# Side-chain replacements in a minibinder for a retroviral aspartyl protease

The target was a retroviral aspartyl protease from a Chloroflexota bacterium.

Target sequence: METFTYPIEVADLNSLRSRGIEATVNTGVFFTIAPSALLRELAIERIGTRPLQLAEGRRLEMSIGHASVTIDGRSGITILAFGDDNEPLLLGEYTLIGLALTPDPVEHRFVSLEPLPLY

Starting binder: MSLMEQFFAQYARMEQRYPEALRGSPRLQRFHERMKSAPGTTSDKEILREMIELMDVFQDAREAARAAQ

Computed backbone of the complex, before any changes:
Amino acid sequence: METFTYPIEVADLNSLRSRGIEATVNTGVFFTIAPSALLRELAIERIGTRPLQLAEGRRLEMSIGHASVTIDGRSGITILAFGDDNEPLLLGEYTLIGLALTPDPVEHRFVSLEPLPLY
Amino acid sequence: MSLMEQFFAQYARMEQRYPEALRGSPRLQRFHERMKSAPGTTSDKEILREMIELMDVFQDAREAARAAQ
């Protein structure tokens, strides 16, 4: 299990509020889970709950919301879960795929999944 | 990235990793085909809603694959 930290920016969908934060990147983490205090500061709306699988194959009901995430100047909207205030922000693979990024755990950075589909 | 581009990136990755799971999700397949063939017919709200569904299907497929190991 490879883990590194990386600076990202999290904002509300209108970019009225934003915060830079060090994200914990782990190649085994699928969902982005952010401290509830951060999401409260950004006024992120809880749009419902979803049963999310964490360790040990058990699912927990967690509140979710939409937020804007910026990594290396690339921005997109992602789903994130409201997590414990005392835990770091875990940056999940689902968010990275939506930004067309993949982690490089050796170099502690991201590489692009270009090219994007044409429509 | 636009929401449409984000959905296509997620859908393409899901198709690459778990093609059987997408065959079992006609809702996502129909939405994907609609966006491809008639892109002016989808709103941001719809795309955000379908991204939650895609996330759920992705989670289920990932769990099933890990359980089979």

All structures and outcomes came from a structure prediction model and its scoring of the interface, and none was confirmed by experiment.

## Q59→R + E63→D

The mutant Q59→R + E63→D, in the binder's helix 4, scored level with the starting design and was set aside. Arginine gave up glutamine's hydrogen bonds to the backbone of target P51 and Q53, lying instead against target F30 and F31, near the like-charged R50. The shorter aspartate lost the salt bridge to target R59. These losses carried no evident net cost.

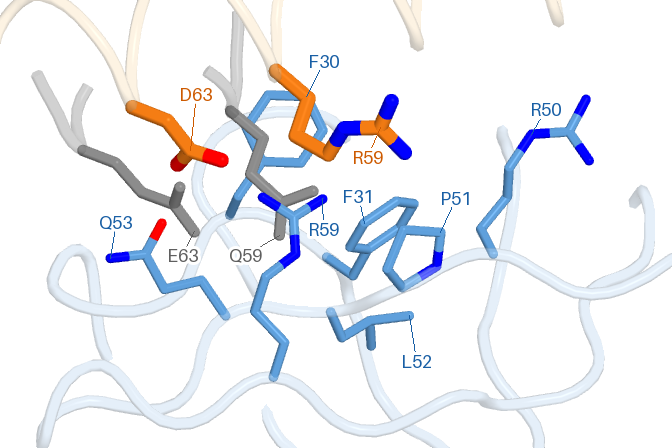
Q59→R + E63→D, with old side chains in gray, new ones in orange, and target residues including F30, F31, R50 and Q53 in blue. These views use one predicted model apiece and draw its polar contacts as dashes; only those that persist from model to model count as bonds in the text.

## Q59→I + D60→W

Q59→I + D60→W made a poorer predicted binder than the start. Isoleucine met target F30, but its side chain could not form glutamine's hydrogen bonds. Tryptophan surrendered a salt bridge to target R59 and found no lasting partner. Either replacement could have been responsible.

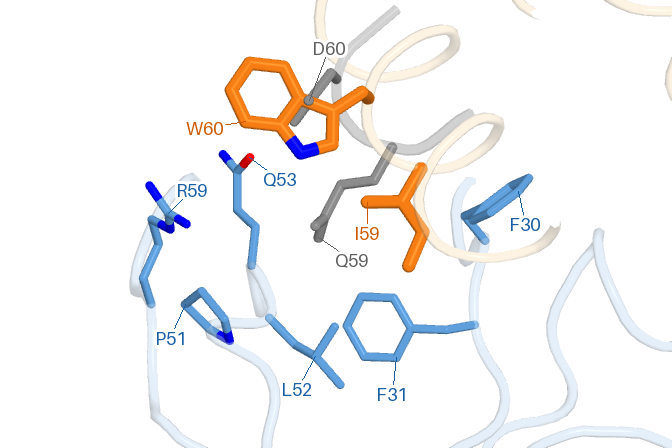
Q59→I + D60→W beside target F30, P51, Q53 and R59.

## F8→M

In helix 1, F8→M left the score essentially unchanged. Phenylalanine had made no consistent contact, while methionine rested against the target's terminal Y119 and formed a backbone hydrogen bond with it. The starting design remained the current lead.

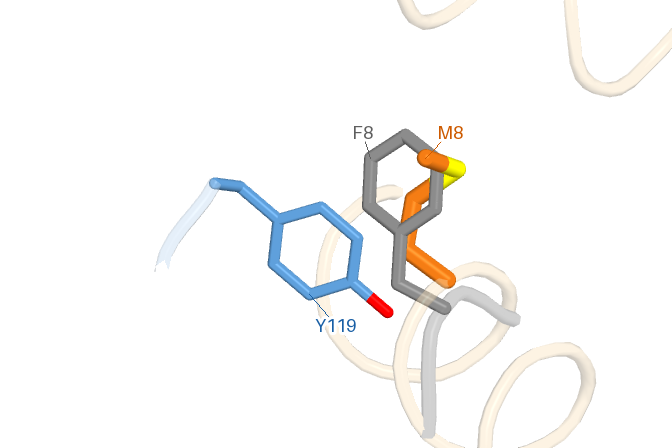
F8→M near target Y119, with the old binder overlaid on the new pose.

## E63→H

E63→H was computed to be neutral. Histidine kept the hydrogen bond and contact with target Q53 but lost the salt bridge to target R59, suggesting that this charge pair late in helix 4 contributed little.

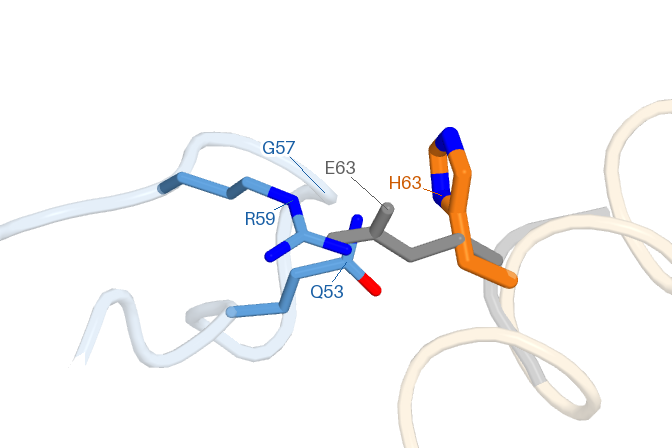
E63→H with target Q53, G57 and R59.

## I52→V + L54→M

The helix 4 pair I52→V + L54→M was superior by the score and became the current lead. The smaller valine retained isoleucine's hydrophobic contacts with target I64 and I79 and added target R50. Binder position 54 only grazed target Y94, before and after. Elsewhere, binder M14 gained contacts with target F30 and Y94, so the helices may have settled differently, but neither replacement was tested alone.

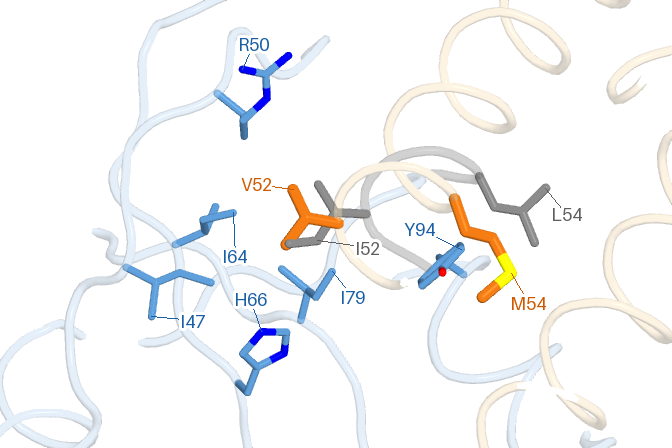
I52→V + L54→M among target R50, I64, I79 and Y94.

## M14→H

Adding M14→H in helix 1 gave a better predicted binder, which took over as the current lead. Methionine had touched target F30, Y94 and I97; histidine kept Y94 and I97. Nearby, binder Q10 shifted its hydrogen bond from the backbone of target Y94 to that of I77. A compact, polar ring may have suited this site by letting its neighbors rearrange.

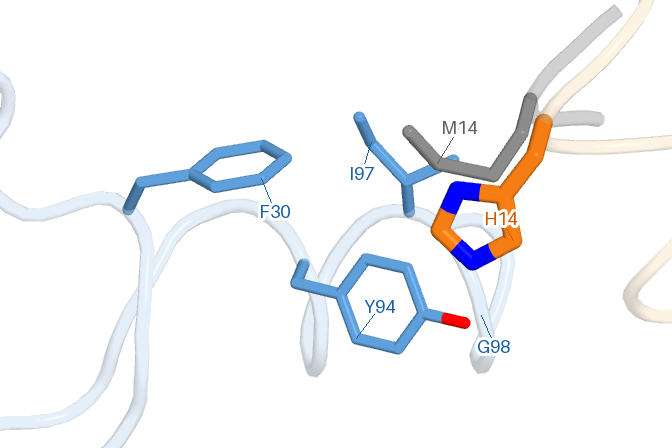
M14→H with target F30, Y94, I97 and G98.

## H14→V + V52→L

H14→V + V52→L was far inferior to the current lead by the score. Valine at binder position 14 lost target I97 and scarcely reached Y94, whereas leucine at 52 kept the same partners as before. That pointed toward position 14, although crowding by the larger leucine could not be excluded.

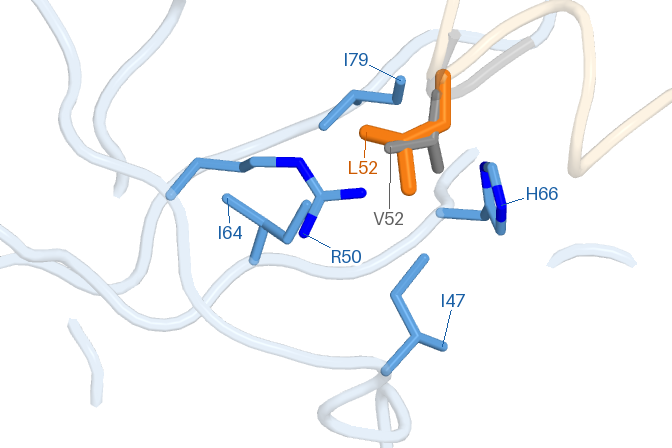
V52→L facing target R50, I64 and I79.

## F58→M + R62→Y

Combining F58→M + R62→Y in helix 4 made no appreciable difference to the score. Methionine sat more closely against target F30 and Y94 than phenylalanine had. Tyrosine lay against target F30 and E93, without arginine's salt bridge to E93 or hydrogen bond to the G28 backbone. Neither replacement was kept.

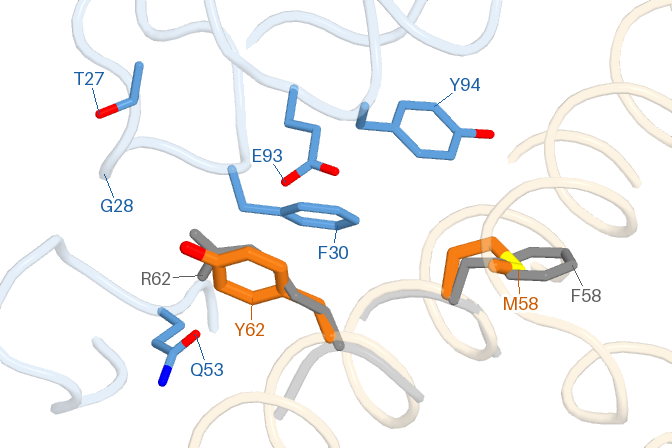
F58→M + R62→Y beside target G28, F30, E93 and Y94.

## H14→F

H14→F was computed to be unfavorable. Phenylalanine contacted target Y94 and I97, as histidine had, so its partners alone did not explain the result. Its larger, nonpolar ring may have disturbed the local fit, as binder M55 lost its backbone hydrogen bond to target Y94, though neutral mutants lost that bond too.

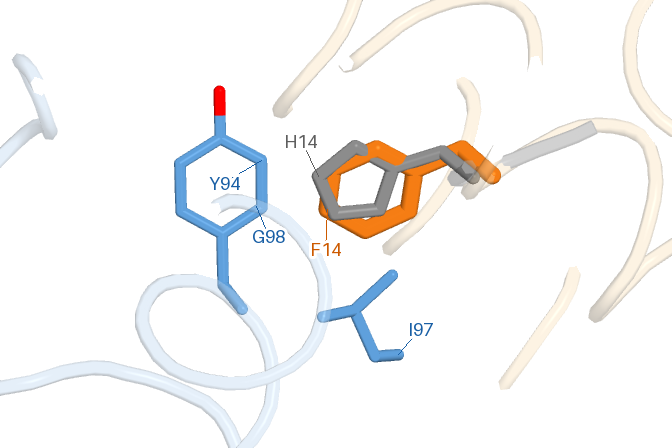
H14→F against target Y94, I97 and G98.

## R62→F

With R62→F, the mutant roughly tied the current lead. Like tyrosine before it, phenylalanine leaned on target F30 and E93 while giving up arginine's polar bonds. An aromatic ring apparently served about as well as a charged side chain here.

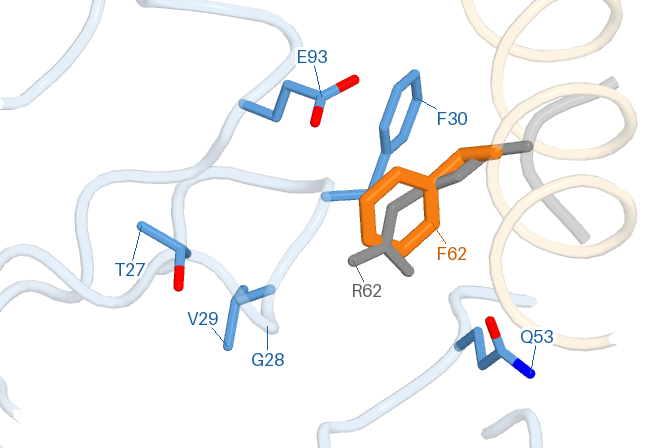
R62→F near target G28, F30 and E93.

## M1→Y + H14→W

M1→Y + H14→W produced a much poorer predicted binder. The binder's first residue had no stable target contact in either form. Tryptophan reached target F30 as well as Y94 and I97, but binder Y18 lost its hydrogen bond to target E93. Excess bulk at position 14 seemed the likelier cause, although it was not isolated.

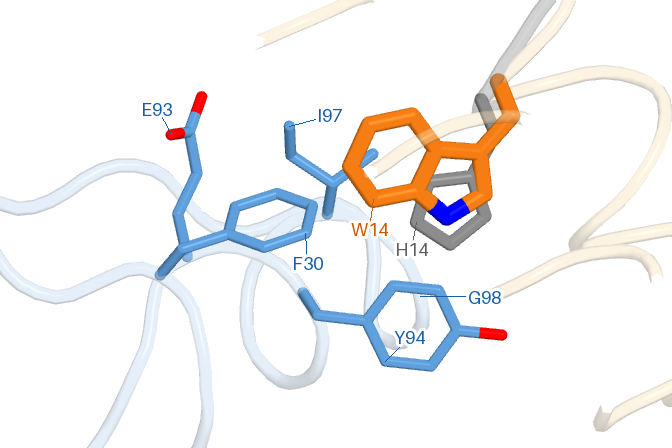
H14→W among target F30, E93, Y94 and I97.

## R13→M + M51→V

By the score, R13→M + M51→V was inferior. In helix 1, arginine had formed a salt bridge with target E114 and a hydrogen bond to the G98 backbone; methionine kept only the nonpolar contacts with target I97 and A100. In helix 4, valine drew closer to target H66, I77 and I79. The lost polar bonds may have outweighed that closer fit.

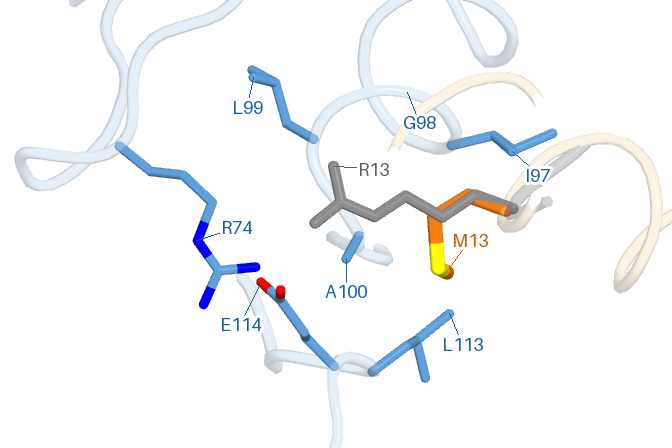
R13→M with target I97, G98, A100 and E114.

## L3→F + R13→Y

The helix 1 mutant L3→F + R13→Y was computed to be unfavorable. Phenylalanine engaged target L13 and I77, where leucine had only brushed I77. Tyrosine retained target I97 and A100 and hydrogen-bonded to the backbone of E114 and L116, but could not supply the salt bridge. The missing charge was again a plausible cause.

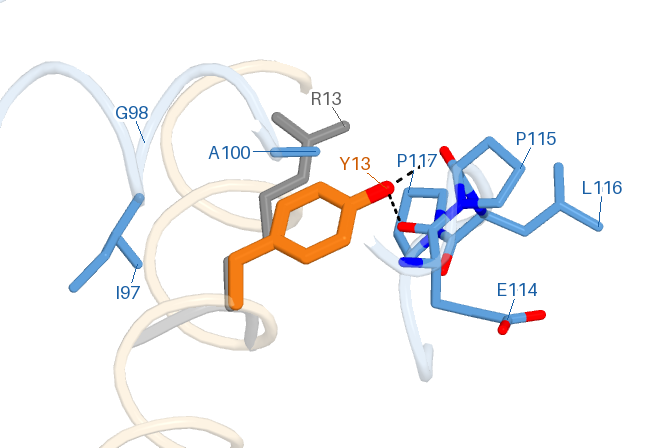
R13→Y beside target I97, A100, E114 and L116.

## Q59→G

Q59→G scored on a par with the current lead. Removing the side chain erased its hydrogen bonds to the backbone of target P51 and Q53 and left only faint contact with F30 and F31. Although glutamine looked well connected, it appeared dispensable.

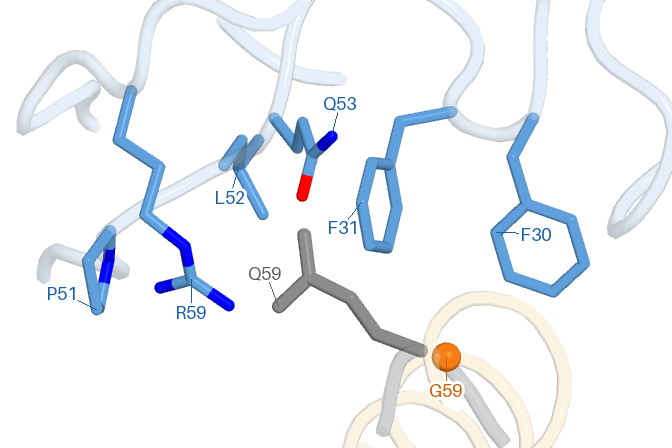
Q59→G with target F30, F31, P51 and Q53.

## R13→V

On its own, R13→V made a far poorer predicted binder. Valine touched target I97 and G98 but lost A100, the E114 salt bridge and the G98 hydrogen bond. Arginine's reach and charge thus seemed valuable despite the nearby positive charge of target R74. Valine's low helix propensity may have added to the cost.

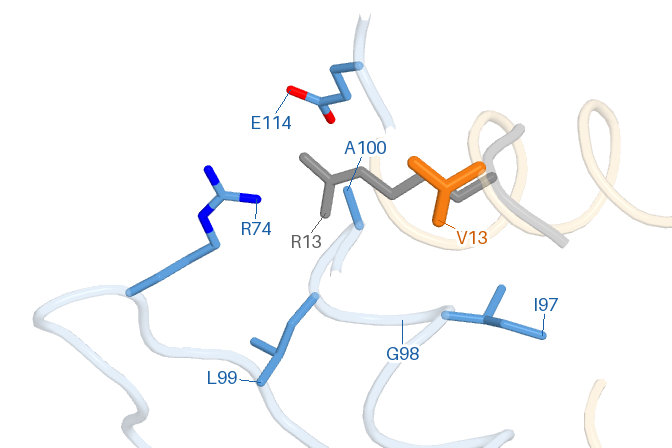
R13→V among target R74, I97, G98, A100 and E114.

## M55→I

The score held steady with M55→I in helix 4. Isoleucine kept target F31, I79 and Y94 and added F30, while losing target R50 and L52 and the backbone hydrogen bond to Y94. This largely hydrophobic patch seemed to accept either shape.

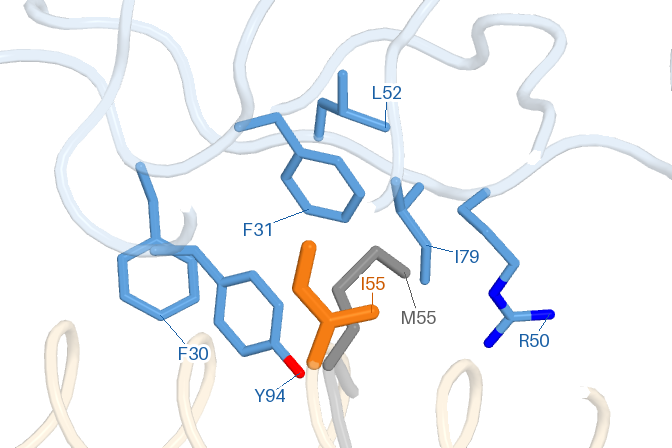
M55→I against target F30, F31, I79 and Y94.

## F58→M

F58→M alone was neutral by the score and was not kept. The flexible methionine again nestled against target F30 and Y94, which phenylalanine only skimmed, but closer contact brought no predicted gain.

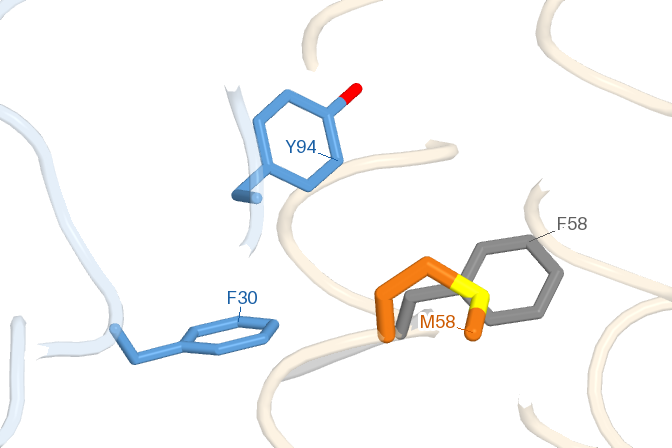
F58→M beside target F30 and Y94.

## What this target wants from a binder

The best design carried M14→H + I52→V + L54→M. It was far superior to the start by the score, and its interface was predicted with confidence.

Final binder: MSLMEQFFAQYARHEQRYPEALRGSPRLQRFHERMKSAPGTTSDKEILREMVEMMDVFQDAREAARAAQ

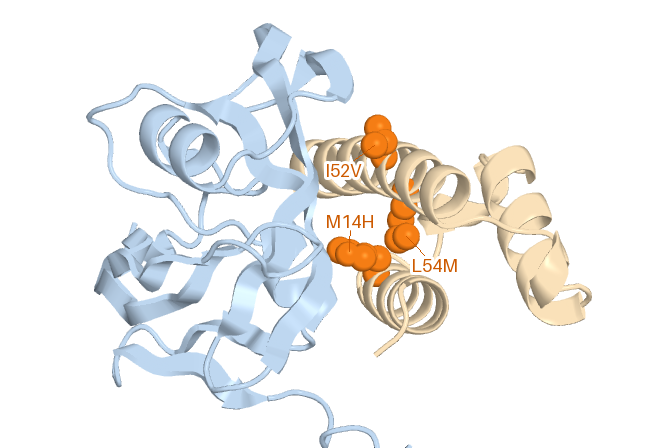
The final complex, with the target in pale blue, the binder in pale orange and side chains that differ from the start as orange spheres.

Binder helices 1 and 4 carried the modelled interface, and the clearest preferences lay in helix 1. The predictions favored a long, positive arginine at position 13, reaching target E114 and the G98 backbone, and a compact histidine at 14, against target Y94 and I97. Around them, binder Q6 and Q10 hydrogen-bonded to the backbone of target I77, and binder R17 and Y18 engaged target E93, though these positions were never varied.

In helix 4, the predictions favored valine at 52, against target I64 and I79, together with methionine at 54. They accepted either methionine or isoleucine at 55, beside target F31 and Y94. Binder D56 and D60 paired with target R50 and R59, respectively, but their individual worth was untested. Binder positions 58, 59, 62 and 63 each tolerated a single replacement without benefit.

The predictions argued against removing the arginine at 13, swapping the histidine at 14 for a more hydrophobic side chain, whether smaller or larger, or combining isoleucine at 59 with tryptophan at 60. New contacts alone were a poor guide to predicted improvement.